The target is a bacterial 2Fe-2S iron-sulfur cluster binding domain-containing protein.

Target sequence: MADDTIQLEVDLDGAHHTLACGRNEPLLTAMLRLGLKAPHSCRMGECGTCMCTLLEGKVHLRNNEVLDPDDLAQGWILACQAIADTPTVKVKFPD

Starting minibinder: SEMRRARLRHAALFSIGMHAKKAMKLIPGYEGSAEEFYRITRIVRESLEKEPKSVRPVALELLDGISFDELLRLVADYDRAVNQ

Folding the sequences together gives this model.
Amino acid sequence: MADDTIQLEVDLDGAHHTLACGRNEPLLTAMLRLGLKAPHSCRMGECGTCMCTLLEGKVHLRNNEVLDPDDLAQGWILACQAIADTPTVKVKFPD
Amino acid sequence: SEMRRARLRHAALFSIGMHAKKAMKLIPGYEGSAEEFYRITRIVRESLEKEPKSVRPVALELLDGISFDELLRLVADYDRAVNQ
């Protein structure tokens, strides 16, 4: 089914990527499946290695043991736990 | 909590390694001299403002007094995290 995905835009190391991401697929999983070298370690919401900022769209986090409410209010997310809630999501990793 | 503090310290150390790696790429012909070490740590300190508010003060404290060997180990940790 061609419409089971959302459009994920990723700013990583000054490069811009556009990917198809499954509607229930963590953003990090899609990035790694398509060969992006996004930083990660635990993939469980516990270490913060995959943290990035949400520039467009909405996500929810399955688990979050690192980012506090002020971080979330500033748009920080954990890519390994983030599930898209909108048809387009754009994120930026620190550079 | 003590667990949360440990997780923040881990995130802070990772951030230092990441920015150190990127700073090293900005120095053509990097040889690891004391002057290059100072320059890298200054760049890392400036780059830490890009990190979450909960992580930044922890990372700045850890960067203060960091040794060259520790910095290199953090860079290696970053390399592993992006090449898995």

All structures and effects on binding described here were computed, and none was measured.

The first trial changed L to K at binder position 26 and K to S at position 53, after which the binder was predicted to bind as before. Position 26, in helix 1, had no lasting contact with the target as either residue. In helix 3, serine kept the backbone hydrogen bond to target D71 and traded lysine's packing against target Q74 for a side-chain bond to D71. Elsewhere, binder R4 lost its salt bridge to target D68, and binder K50 its bond to the target D95 backbone. The starting design remained the template.

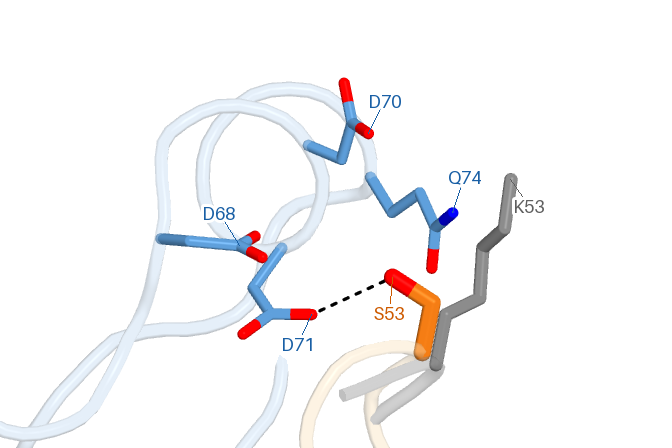
K to S at position 53, with the old side chain in gray, the new one in orange, and target D68, D70, D71 and Q74 in blue. Dashes in these pictures mark polar contacts in a single prediction; some don't hold up in repeat predictions, and the text doesn't count them.

With A to L at position 6, predicted affinity stayed level with the template's. Neither side chain at this helix 1 position made steady contact with the target, so the extra bulk apparently had nothing to press against. Binder A81 lost one of its hydrogen bonds to target H40. The change was set aside.

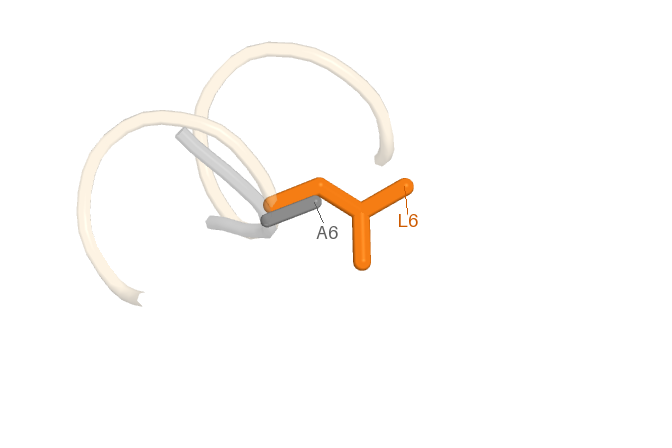
A to L at position 6, with no target residue near enough to draw.

Swapped into the template, R to D at position 7 and N to T at position 83 greatly impaired predicted binding. Binder R7, in helix 1, had packed and formed salt bridges with target E46 and E65, and bonded to the E46 backbone. N83, in the binder's tail, had hydrogen-bonded to target K37. The variant could not be placed reliably. An aspartate facing glutamates would plausibly be repelled, though the threonine may share the blame.

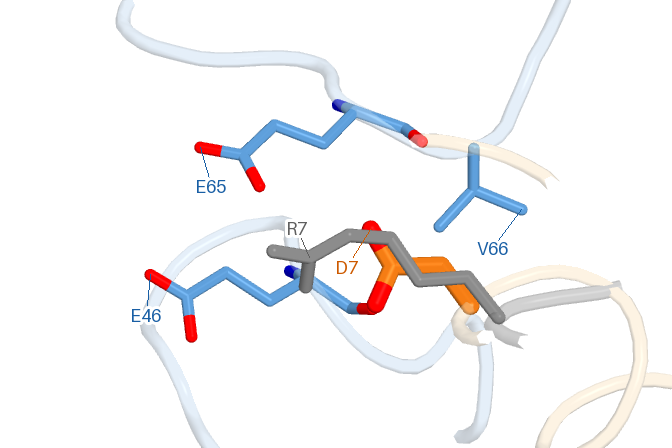
R to D at position 7, beside target E46, E65 and V66.

For R to E at position 7 with F to H at position 14, the prediction was weaker binding than the template's. Again there was no trustworthy model of the complex. Glutamate reversed the charge that had suited target E46 and E65, while histidine put a smaller, more polar ring where binder F14 had rested on target P39 and T49. Either could have hurt, and neither was kept.

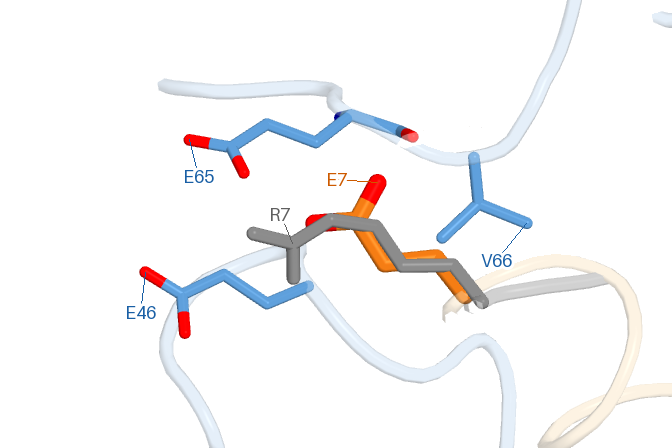
R to E at position 7, beside target E46, E65 and V66.

The binder bearing E to M at position 51 was predicted to engage the target far more tightly than the template did. In the loop between helices 2 and 3, the glutamate had packed against target P94. Methionine did so too and also reached the target's own M51. Next door, binder P52 gained packing on target L67, although binder R4 lost its salt bridge to target D68 and binder A81 a bond to target H40. A flexible, oily side chain probably suited this nonpolar patch better than a charge. This variant became the template.

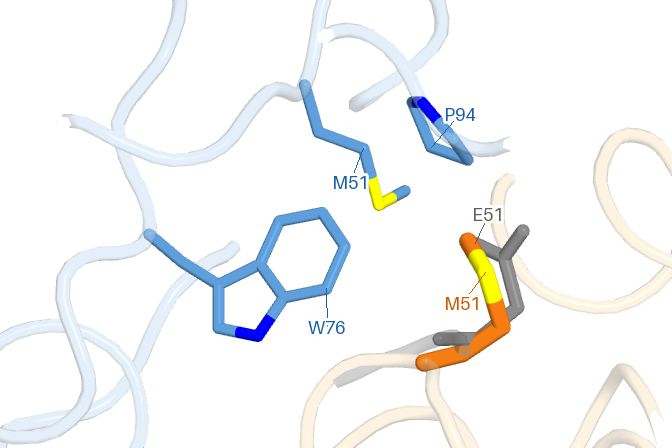
E to M at position 51, with target M51, W76 and P94.

K to S at position 53, now tried alone, gave a predicted hit comparable to the new template. Serine again gave up the packing on target Q74 and added a hydrogen bond to target D71. The backbone bond to D71 persisted, which may be why such different side chains could serve. The template kept its lysine.

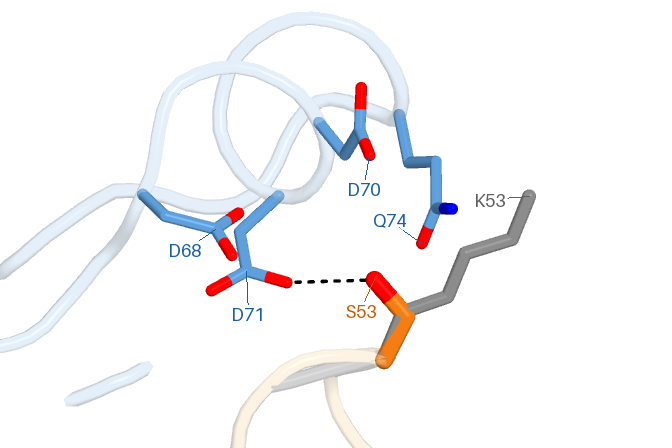
K to S at position 53, near target D68, D70, D71 and Q74.

After A to K at position 11 and S to A at position 54, the binder was expected to bind far more loosely. Binder A11, in helix 1, had just brushed target C47, M51 and V66, while S54, in helix 3, had bonded to target D71 through both backbone and side chain. No dependable pose emerged. Lysine may have been too long and charged for that spot, and alanine lacked the hydroxyl that had held D71. Both were dropped.

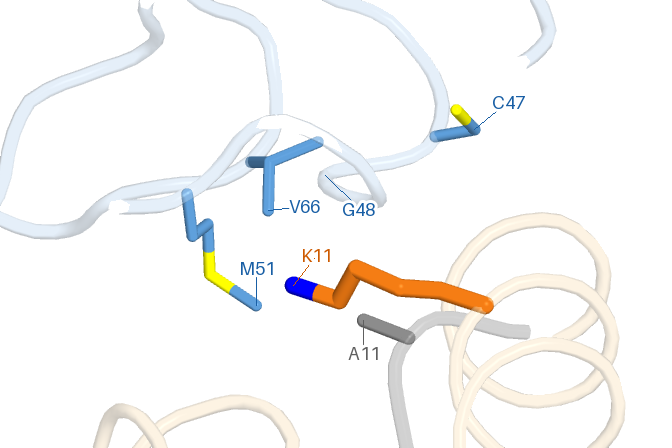
A to K at position 11, facing target C47, G48, M51 and V66.

With K to W at position 50, computed affinity roughly matched the template's. By this stage the lysine, at the end of helix 2, only grazed target W76 and D95. Tryptophan grazed W76 alone, so its large ring seemed to find no useful surface. It was not carried forward.

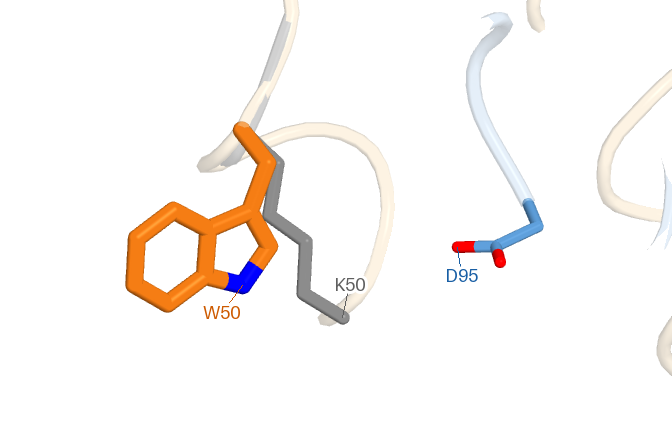
K to W at position 50, near target D95.

Introducing R to N at position 4 and P to Y at position 52 sharply impaired predicted binding. Binder R4, early in helix 1, had bonded to the backbone of target V66, and the loop residue P52 had nestled among target M51, L67, D71 and W76. The modelled placement became too uncertain to read. Tyrosine may have overfilled the proline's niche or reshaped the loop, and asparagine may have fallen short of V66.

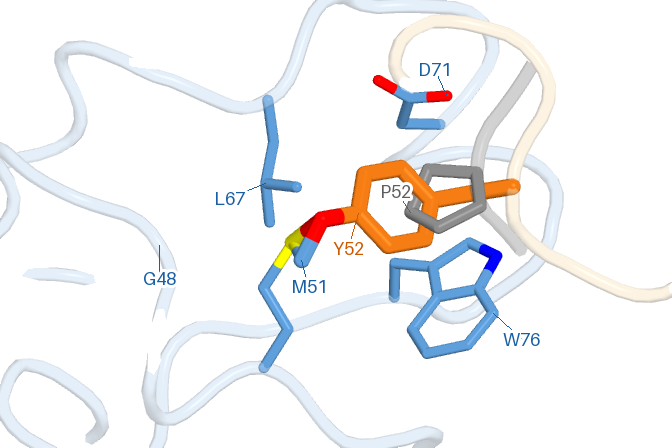
P to Y at position 52, among target G48, M51, L67, D71 and W76.

For F to N at position 14 with Y to E at position 78, the prediction was much weaker binding than the template's. Asparagine replaced the ring's packing on target P39 and T49 with a hydrogen bond to T49. In helix 4, tyrosine had skimmed target D13, whereas glutamate skimmed P39 and T49. Binder K22 shifted from packing on target D95 to bonding with the P94 backbone. Binder A81 lost its backbone bond to target H40, and binder V82 its packing on P39. The new polar contacts apparently could not replace the nonpolar cover over P39.

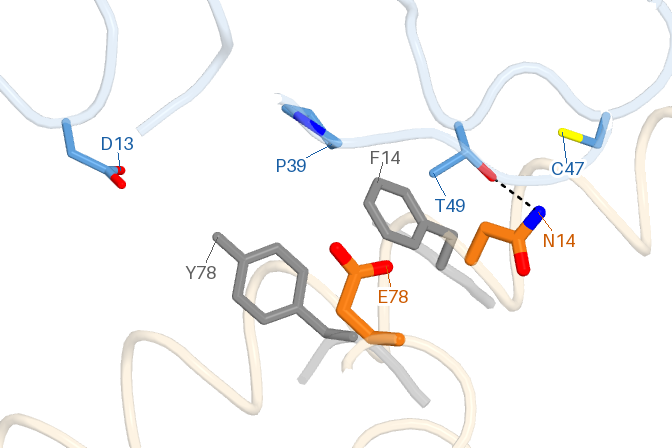
F to N at position 14 and Y to E at position 78, with target D13, P39, C47 and T49.

The binder bearing R to K at position 7 and K to N at position 53 was expected to hold the target less tightly than the template did. Lysine still packed on target E46 and E65, but the salt bridge moved from E46 to E65 and the bond to the E46 backbone vanished. Asparagine kept the backbone bond to target D71 and lost the packing on Q74. Arginine's branched tip may offer more than charge alone, though this pair could not establish that.

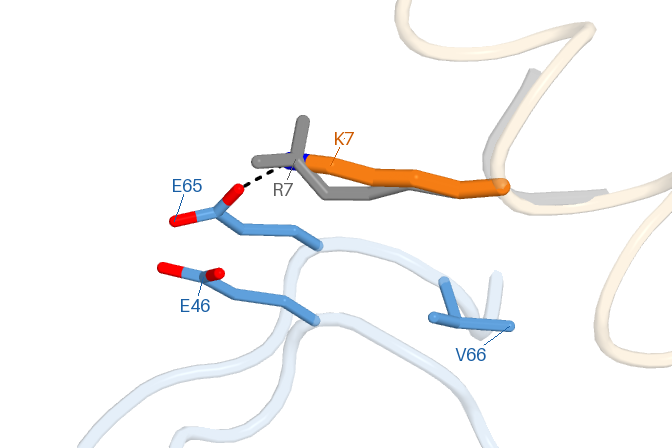
R to K at position 7, beside target E46, E65 and V66.

Q to L at position 84 made for a far weaker predicted hit than the template. The binder's last residue had packed on target H40 and hydrogen-bonded to its backbone. Leucine, with no polar group on its side chain, lost that bond and scarcely met H40. Since this was the only change, the glutamine looked like an important anchor for the tail.

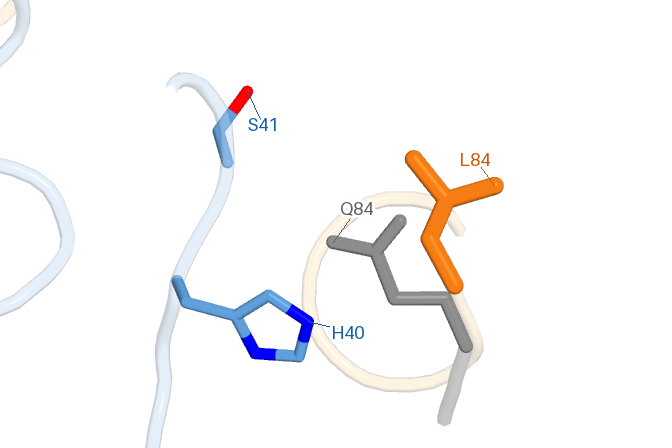
Q to L at position 84, next to target H40 and S41.

After L to R at position 60 and F to P at position 68, the binder was predicted to bind tighter. These positions, in helices 3 and 4 respectively, had no steady target contact before or after, and binder M51 even lost its packing on target P94. The contacts did not explain the gain. Both changes entered the template.

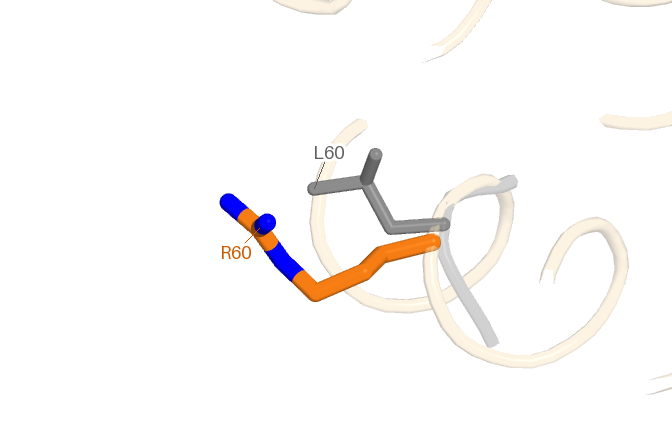
L to R at position 60, with no target residue close enough to show.

With K to F at position 50 and V to Q at position 82, modelled affinity sank far below the template's. Binder K50 had only lightly touched target W76, P94 and D95, whereas V82, in helix 4, had packed on target P39. The variant had no credible bound structure. Because position 50 had tolerated an aromatic residue earlier, suspicion fell more on the polar glutamine beside P39, though it was never tested alone.

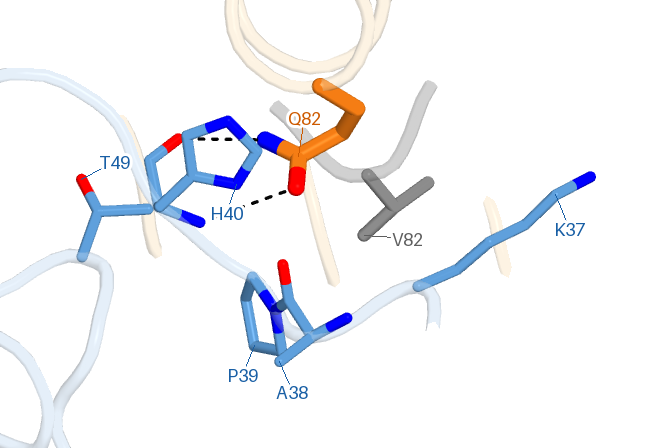
V to Q at position 82, near target K37, A38, P39, H40 and T49.

Placed in the template, L to R at position 8 and S to D at position 54 severely impaired predicted binding. Binder L8, in helix 1, had been in faint contact with target V66, and S54 had bonded to target D71. The new contacts could not be modelled with confidence. Aspartate would set one negative charge against another at D71, and arginine may have sat poorly beside the nonpolar V66. Both were discarded.

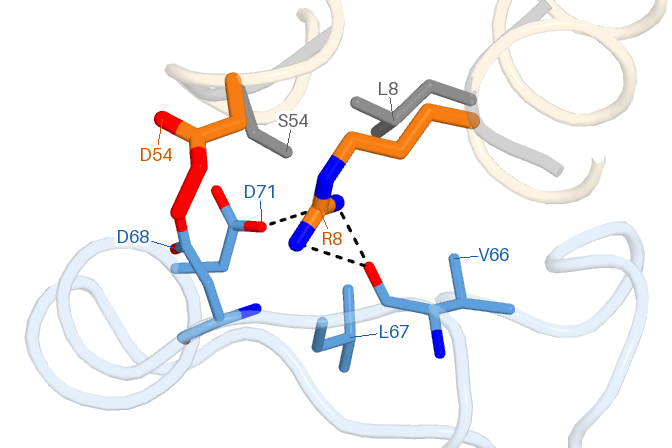
S to D at position 54 and L to R at position 8, with target V66, L67, D68 and D71.

For A to L at position 6 with A to G at position 12, predicted binding improved over the template's. Neither helix 1 position held a steady target contact in either form, but binder M51 regained its packing on target M51 and P94. A small shift in how the helices sat may have been responsible. The leucine had been neutral in an earlier template, but glycine was never tried alone, so the credit stayed with the pair. Both were carried forward.

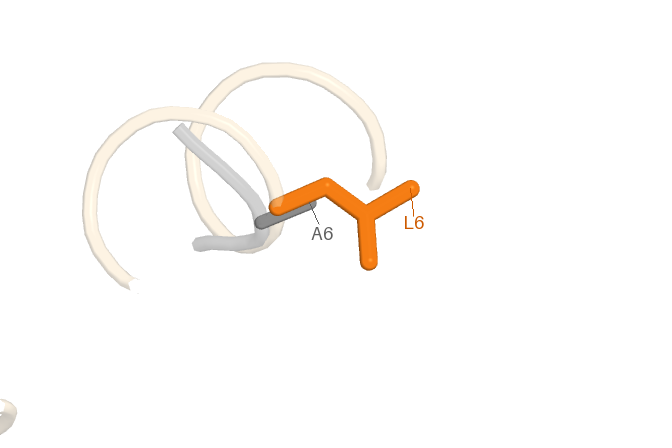
A to L at position 6, with no target residue within drawing range.

The binder bearing R to E at position 4 was predicted to engage the target less tightly than the template did. Arginine had bonded to the target V66 backbone, while glutamate made no lasting contact. Binder R7 also lost its salt bridge to target E46, and binder M51 its packing on target M51 and P94. Glutamate could not donate arginine's hydrogen bond and was probably unwelcome near target E65 and D68. Arginine stayed.

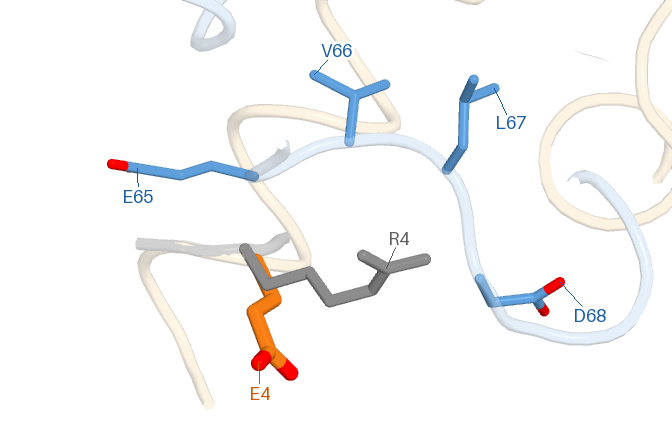
R to E at position 4, near target E65, V66, L67 and D68.

S to W at position 15 gave a weaker predicted hit than the template. The helix 1 serine had hardly reached target M51. Tryptophan packed on target M51, W76 and P94, but binder M51 lost its own packing on target M51 and P94. The ring seemed to compete for a patch that the methionine already filled, and it was not kept.

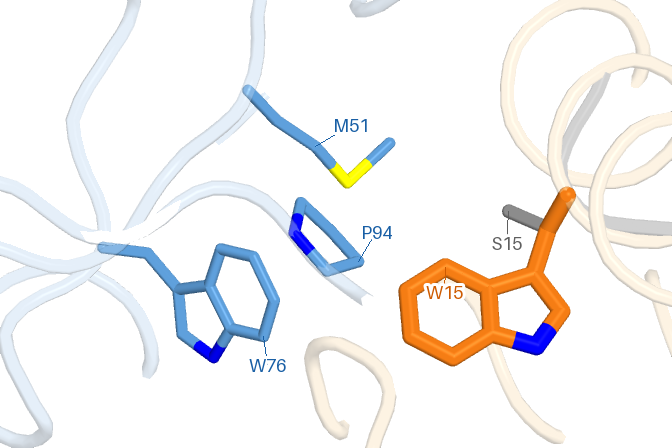
S to W at position 15, against target M51, W76 and P94.

The best design overall carried A to L at position 6, A to G at 12, E to M at 51, L to R at 60 and F to P at 68. It had a confidently modelled interface and was predicted to bind far better than the starting design.

Final sequence: SEMRRLRLRHAGLFSIGMHAKKAMKLIPGYEGSAEEFYRITRIVRESLEKMPKSVRPVARELLDGISPDELLRLVADYDRAVNQ

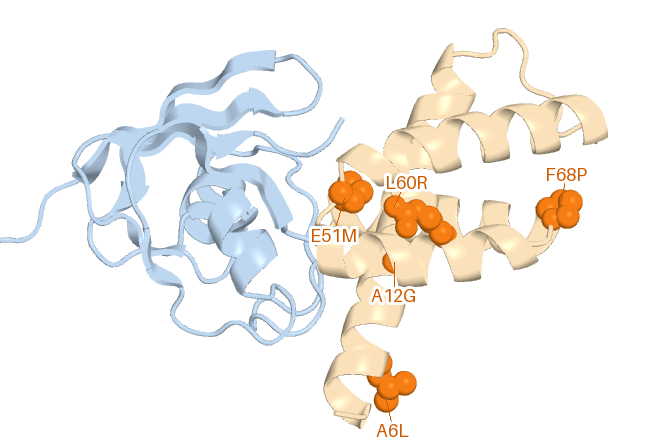
The whole final complex, with the target in pale blue, the binder in pale orange and the side chains that differ from the start as orange spheres.

The predictions favored a binder that covered the target's nonpolar patches and met its nearby polar groups with hydrogen bonds and positive charge. The clearest gain came from methionine at binder position 51, lying on target M51, W76 and P94, with binder P52 beside it and binder M18 also on P94. Binder F14 and V82 covered target P39, and variants that made either more polar fared worse, though always alongside another change.

Among polar contacts, the predictions favored arginine at binder position 4 for the target V66 backbone, and glutamine at 84 for target H40. Paired changes also pointed to arginine at 7 for target E46 and E65, and serine at 54 for target D71. The best design further kept binder K22 on target D13, the binder A81 backbone on target H40, and binder N83 on target K37. Positions 50 and 53 allowed some latitude, and positions away from the interface could help for reasons the contacts left unclear.

The predictions argued against acidic residues at binder positions 4, 7 and 54, leucine at 84, and a bulky ring at 15. More tentatively, they discouraged large side chains at 11 and 52.